The target is the Replication initiator A N-terminal domain-containing protein from Erysipelotrichales.

Target sequence: MICYDKNDIKDLKNHEDKYYMPNALFDTMQYKLVRLEVKWAYVACLNVMLKTPLYDYDGFAYIKDDHPQMIEVLKDLAHKNVDQQKIDGYIQELEDCGLAQRKGRNIYLKKISNIF

Starting minibinder sequence: SLKKEVRTTLKMIQATLSDIADVIDKSKLDKKLSKAESVFNSDLSDKEKLKKLSEYHAEAMEAYEDAEDKQMAAAKEAVAAQ

In silico complex, binder last:
């Protein structure tokens, strides 16, 4: 799976919602086994990345694993309080299911496929 | 803007209910979806729409948590029965 790069971030910044939510994450069998709370963590990471992207040498976007806006965005999406320990657990689940990749403290997201 | 928040809240309700669509009673599922869509399409102000849809989103997440708890309890009983 391919990570979001600078061009992908530029294209997605023009979304018309409060949070960009990839439809295929929620409505395809490919991601059916991903827990809803982990899907919310993906969406939170993606939207923090869209607002404050960082780029590595190869032009791939990432966020820090302790970005302070993660708590607020996840509280909004999941309707419950989360702390950093819970966020760390969600990031680990994202890596385990192949939706994120960690490099040190940098979290990269794998792009959601819209193709059947 | 409030219009963006209203639209996003409806999408969150839809995503949550889609996650449990195969384990929730179909009549309950259809009712939850229908009332959220009715509010979204109504003549209410965006402020009132957001208030109602936020309540429906909380209810949808409660339904998700209940379904998750029942599935975990059933899995634990199945393992214990082996």
């Amino acid at each position: 799976m391919i990570c979001y790069d600078k061009n992908d971030i530029k294209d997605l910044k023009n979304h018309e919602d409060k949070y960009y939510m990839p439809n295929a994450l929620f409505d395809t069998m490919q991601y059916k086994l991903v827990r809803l709370e982990v899907k919310w963590a993906y969406v939170a990471c993606l939207n923090v990345m869209l607002k404050t992207p960082l780029y590595d040498y190869d032009g791939f976007a990432y966020i820090k694993d302790d970005h302070p806006q993660m708590i607020e965005v996840l509280k909004d999406l999941a309707h419950k309080n989360v702390d950093q320990q819970k966020i760390d657990g969600y990031i680990q689940e994202l890596e385990d299911c192949g939706l994120a990749q960690r490099k040190g403290r940098n979290i990269y997201l794998k792009k959601i496929s819209n193709i059947f | 803007s409030l219009k963006k928040e209203v639209r996003t809240t409806l999408k969150m309700i839809q995503a949550t209910l889609s996650d449990i669509a195969d384990v929730i009673d179909k009549s309950k599922l259809d009712k939850k979806l229908s009332k959220a869509e009715s509010v979204f399409n109504s003549d209410l102000s965006d402020k009132e729409k957001l208030k109602k849809l936020s309540e429906y989103h909380a209810e949808a997440m409660e339904a998700y948590e209940d379904a998750e708890d029942k599935q975990m309890a059933a899995a634990k009983e199945a393992v214990a029965a082996q």

Every structure and binding outcome here comes from prediction rather than measurement.

Going by the prediction, my guess is that the first replacement, p.Lys11Asn, greatly weakens binding. Lys11, on the binder's first helix, lies against target Asp17 and Met21 and forms a salt bridge with the aspartate. Asparagine has neither the charge nor the reach, which may be why the variant cannot be placed reliably. The starting design remains the parent.

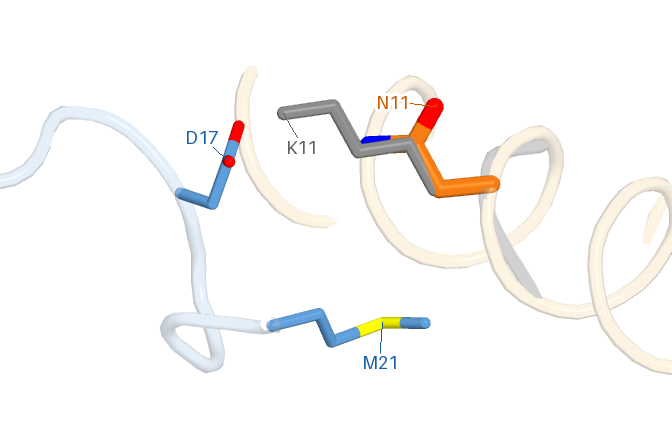
The p.Lys11Asn variant laid onto the parent's pose, with the old side chain gray, the new one orange, and target Asp17 and Met21 blue. Only one of the repeated predictions is pictured each time, with dashes for its possible hydrogen bonds; only those that persist from model to model count as bonds in the text.

For predicted binding, p.Ala58Asn is harmful. Ala58, on the binder's third helix, rests against target His79, and asparagine does too. The contacts leave the loss unexplained, and alanine stays.

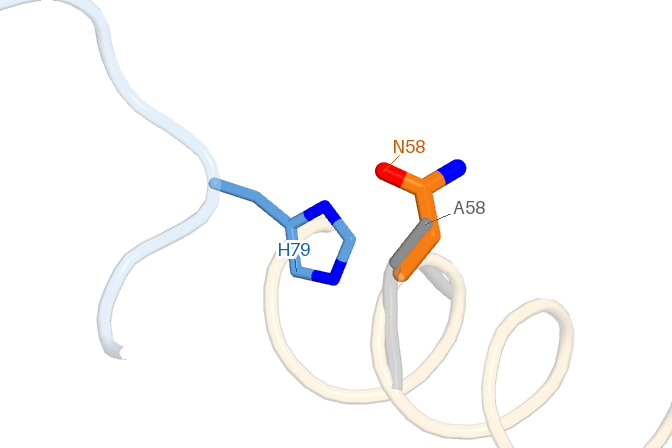
The p.Ala58Asn replacement beside target His79.

The next step tests p.Thr8Ser + p.Glu62Lys, and the result is a far looser predicted binder than the parent. Binder Thr8 hydrogen-bonds to the backbone of target Lys18 and nestles against Lys18 and Tyr19, whereas binder Glu62 has no lasting contact. The variant has no convincing docked position and is dropped. I suspect position 8, though this pair cannot separate the two.

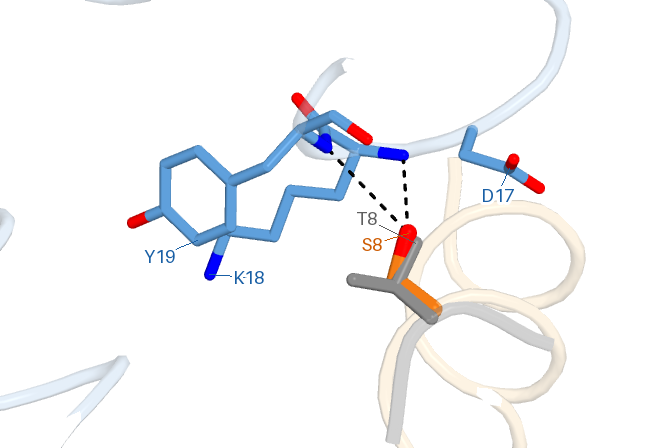
The p.Thr8Ser replacement with target Asp17, Lys18 and Tyr19.

Applied to the parent, p.Ala58Leu strongly disfavors modelled binding and is discarded. Leucine still meets target His79, as alanine does, so no lost contact accounts for the drop.

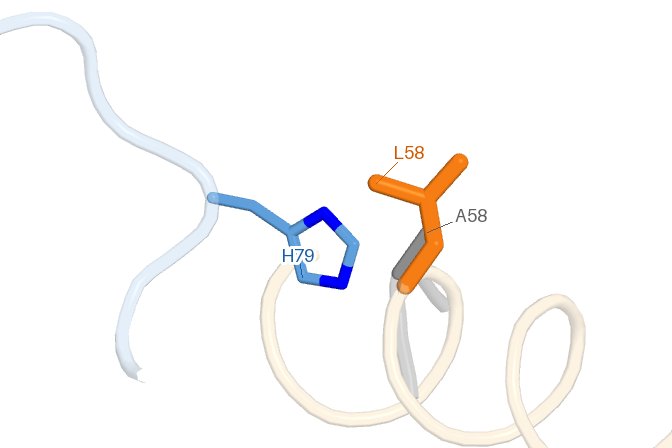
The p.Ala58Leu replacement beside target His79.

With p.Thr8Ser alone, the binder's predicted hold is much weaker. Its placement is again uncertain, so serine is enough to do the damage. It keeps the hydroxyl but lacks threonine's methyl group, which probably helps seat the residue against target Lys18 and Tyr19. Threonine stays.

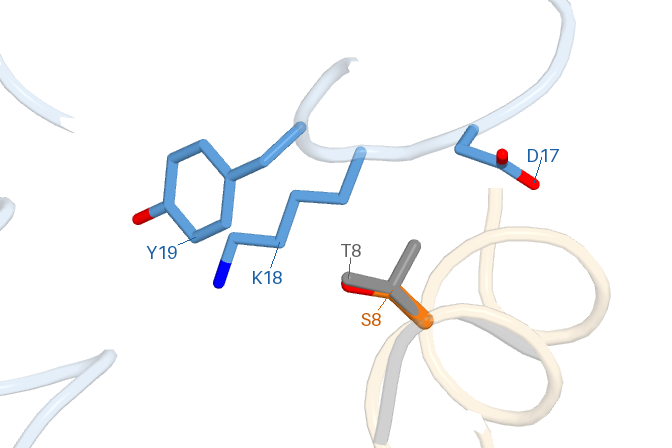
The p.Thr8Ser variant overlaid on the parent's pose, with target Asp17, Lys18 and Tyr19.

My reading of the prediction is that p.Lys4Asn leaves binding about unchanged. Binder Lys4 leans on target Glu16 and Asp17; asparagine keeps the Asp17 contact and hydrogen-bonds to the Glu16 backbone. That looks like an even trade, and the parent is retained.

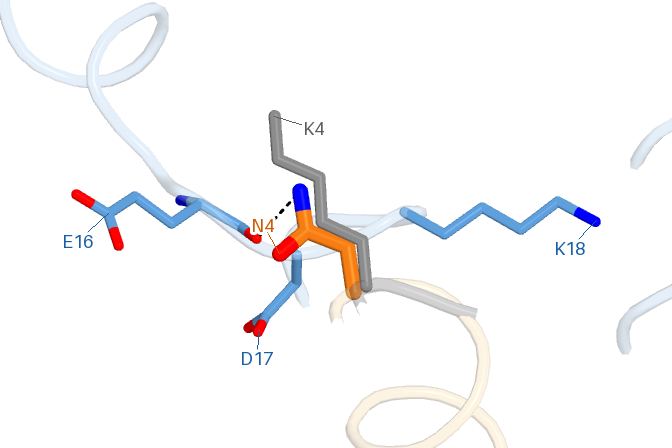
The p.Lys4Asn replacement with target Glu16, Asp17 and Lys18.

For computed binding, p.Tyr64Met is very harmful. Tyr64, on the binder's third helix, lies across target Leu36 and Glu37 and hydrogen-bonds to the glutamate. Methionine keeps only Leu36, and a new contact between binder Asp19 and target Lys39 does not make up the difference. A flexible chain seems a poor substitute for the broad ring and its hydroxyl, and tyrosine stays.

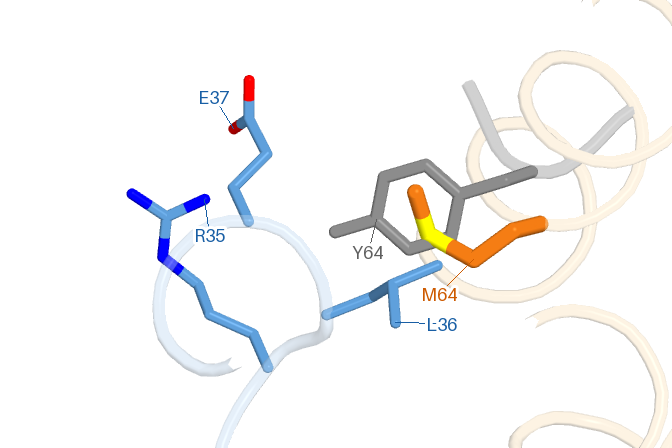
The p.Tyr64Met replacement with target Arg35, Leu36 and Glu37.

Next under evaluation is p.Arg7His + p.Lys11Trp, which is expected to bind far more loosely than the parent. Binder Arg7 and Lys11 both form salt bridges with target Asp17, and Arg7 also hydrogen-bonds to the target's Glu16 backbone. Histidine offers just a hydrogen bond to Asp17, and tryptophan touches only target Met21. Losing positive charge around the aspartate is the likely cost, and neither replacement is kept.

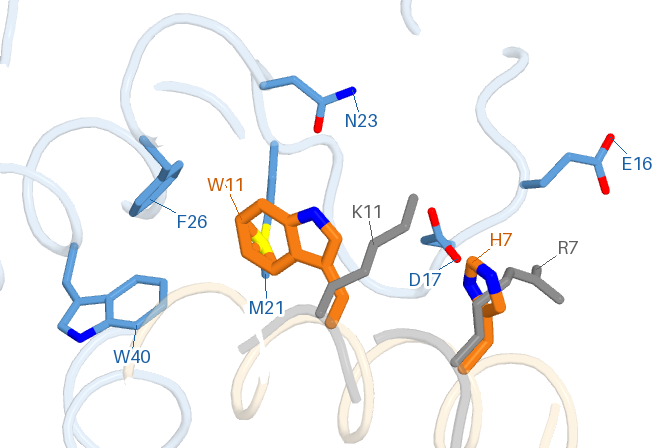
The p.Arg7His + p.Lys11Trp pair with target residues including Glu16, Asp17 and Met21.

Made in the parent, p.Glu65Asp favors predicted binding. At this third-helix position, either acid forms a salt bridge with target Lys80. The shorter aspartate may give up less freedom in pairing, though the contacts themselves show no difference. This variant becomes the parent.

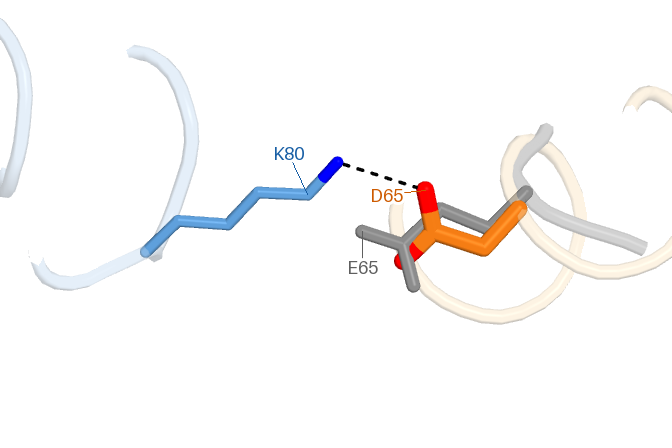
The p.Glu65Asp replacement beside target Lys80.

In the p.Ala78Glu variant, the modelled hold is essentially unchanged. Binder position 78 sits late in the third helix, where neither side chain steadily engages the target. The replacement is not carried forward.

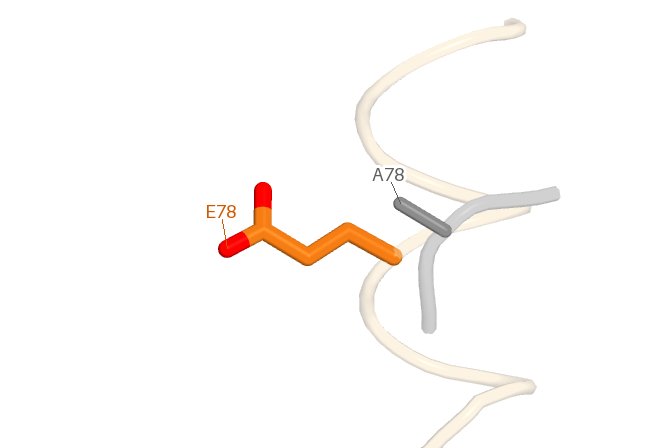
The p.Ala78Glu replacement, with no target residue near enough to draw.

From the prediction, I expect p.Tyr64Leu to weaken binding sharply. In this parent, binder Tyr64 touches target Leu36 and Glu37 without the earlier hydrogen bond, and leucine, like methionine, reaches only Leu36. That suggests the ring's shape matters more than that particular bond. Tyrosine is again retained.

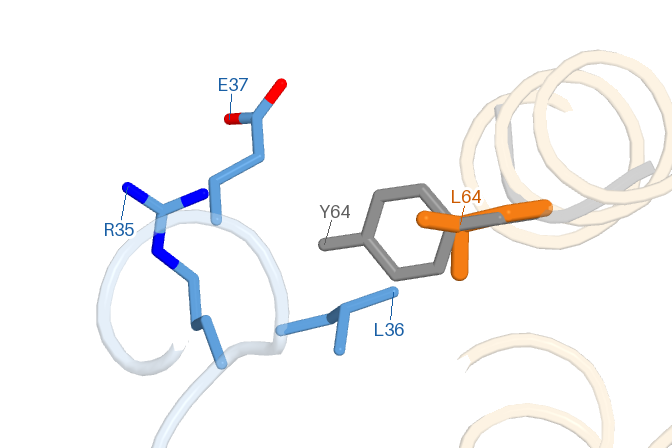
The p.Tyr64Leu replacement with target Arg35, Leu36 and Glu37.

For predicted binding, p.Ala58Leu on the Asp65 parent is of little consequence. Both side chains touch target His79, as before, so the contacts do not say why the earlier large penalty disappears. Leucine brings no clear gain and is left out.

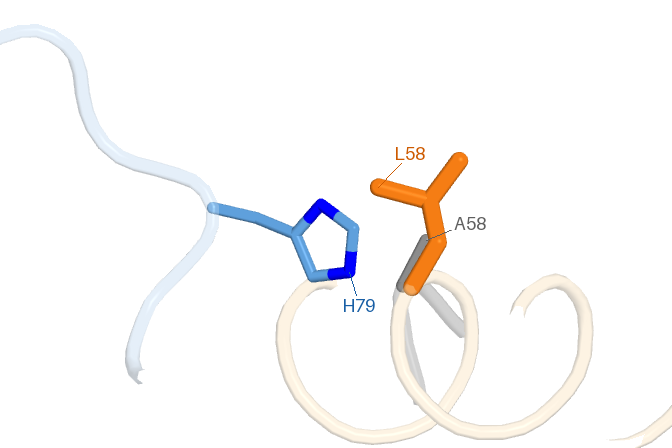
The p.Ala58Leu replacement next to target His79.

This step examines p.Ser54Asp, and the result is a tighter predicted binder than the parent. Ser54, on the binder's third helix, only grazes target His79. Aspartate settles against that histidine and hydrogen-bonds to it, through the backbone as well as the side chain. A carboxylate is a good partner for an imidazole, which plausibly explains the gain. Asp54 joins Asp65 in the parent.

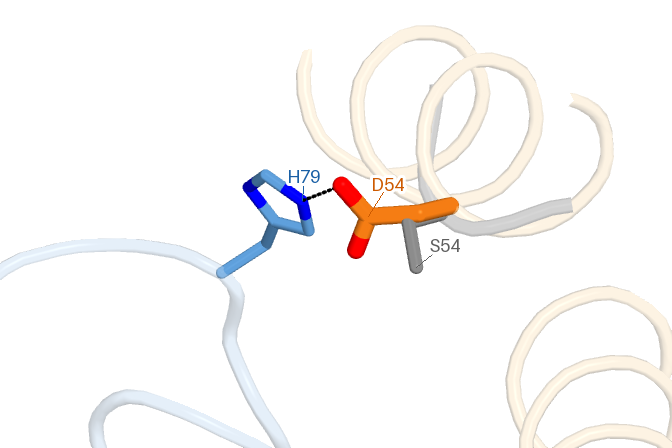
The p.Ser54Asp replacement beside target His79.

Applied to this parent, p.Arg7Tyr + p.Thr8Phe disfavors computed binding. Tyrosine merely brushes target Asp17, giving up arginine's salt bridge and its bond to the Glu16 backbone. Phenylalanine spreads over target Asp17, Lys18, Tyr19, Met21 and Leu77 but loses threonine's hydrogen bond. Binder Lys11 also stops packing against target Asp17, and binder Met12 against target Met21. The added bulk apparently cannot repay these losses, and the pair is dropped.

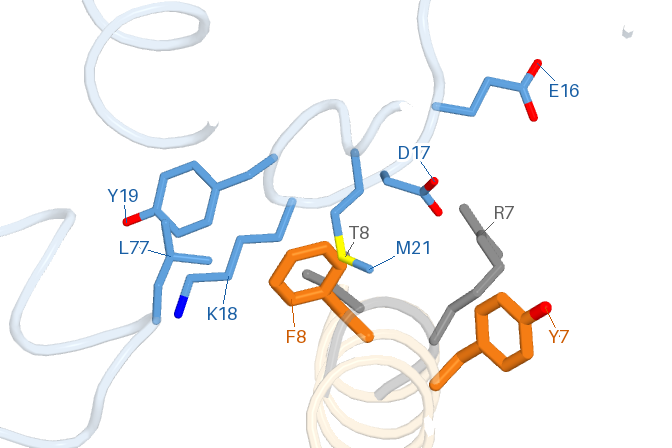
The p.Arg7Tyr + p.Thr8Phe pair with target Glu16, Asp17, Lys18, Tyr19, Met21 and Leu77.

With p.Ala78Glu tried on the current parent, the predicted hold is again about the same. Neither alanine nor glutamate finds a stable partner on the target, and alanine stays.

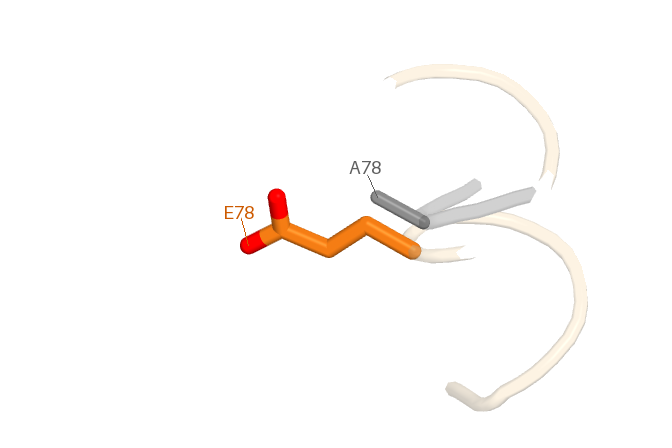
The p.Ala78Glu replacement, with no target residue within drawing distance.

My guess from the modelling is that p.Ala15Phe + p.Asp19Gln strengthens binding. Both sit on the binder's first helix. Ala15 touches target Phe26 and Trp40, and phenylalanine extends that to Met21 and Asn23, seemingly filling out a largely hydrophobic patch. Glutamine keeps aspartate's contact with target Leu36 and adds hydrogen bonds to target Lys39 and the Phe26 backbone.

Elsewhere, binder Met61 gains target Trp40, and binder Tyr64 trades its packing against target Glu37 for a hydrogen bond to the Leu36 backbone. Binder Asp65 comes close to the like-charged Glu37, a possible cost. Neither replacement can be credited alone, and both enter the parent.

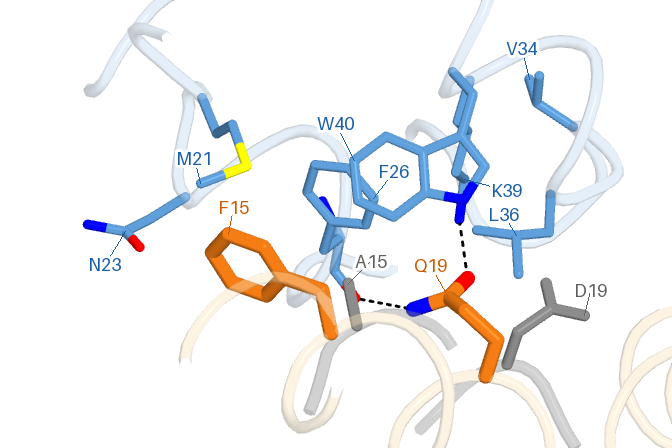
The p.Ala15Phe + p.Asp19Gln pair with target residues including Met21, Asn23, Phe26, Leu36, Lys39 and Trp40.

For predicted binding, p.Thr8Glu + p.His57Asn is severely harmful. His57, on the binder's third helix, hydrogen-bonds to the backbone of target Leu77 and rests on Leu77 and His79, while binder Thr8 bonds to the target's Lys18 backbone. With both replaced, no dependable binding mode emerges. Disturbing these backbone bonds is a plausible cause, though the blame cannot be divided. The parent stands.

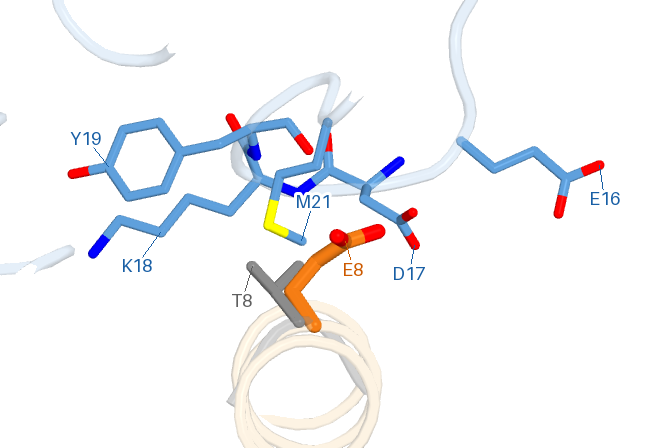
The p.Thr8Glu replacement, with the variant laid onto the parent's pose beside target Glu16, Asp17, Lys18, Tyr19 and Met21.

The best design overall carries p.Ala15Phe + p.Asp19Gln + p.Ser54Asp + p.Glu65Asp. It is predicted to bind far better than the start, with a confidently modelled interface.

Final sequence: SLKKEVRTTLKMIQFTLSQIADVIDKSKLDKKLSKAESVFNSDLSDKEKLKKLDEYHAEAMEAYDDAEDKQMAAAKEAVAAQ

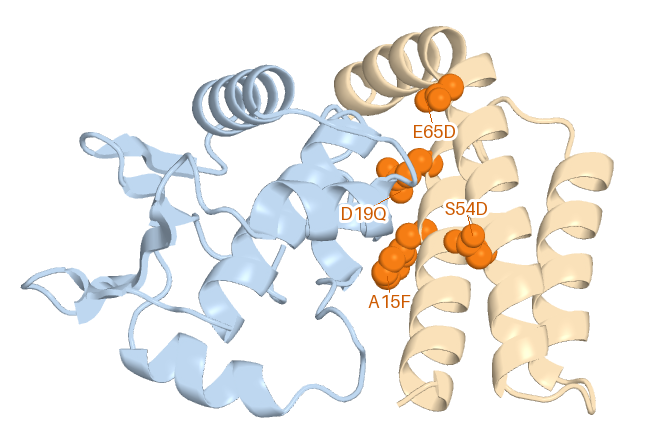
The whole final complex, with the target pale blue, the binder pale orange, and side chains that differ from the start as orange spheres.

On the binder's first helix, the predictions favor long, positive side chains at 7 and 11 for target Asp17, and threonine at 8 for the target's Lys18 backbone. Binder Met12 and an aromatic ring at 15 cover the hydrophobic surface around target Met21 and Trp40. That ring is favored together with glutamine at 19, which bonds to target Phe26 and Lys39.

On the third helix, they favor aspartate at 54 for target His79, aspartate at 65 for target Lys80, and tyrosine at 64 against target Leu36. Binder His57 and Met61 sit against target Leu77 and Ala78 respectively, though neither is tested alone.

The predictions argue against removing the positive charges beside target Asp17, trimming binder Thr8 to serine, or exchanging the Tyr64 ring for methionine or leucine. Alanine is the safest choice at binder position 58, where larger residues are neutral at best, and the replacements tried at binder positions 4 and 78 make little predicted difference.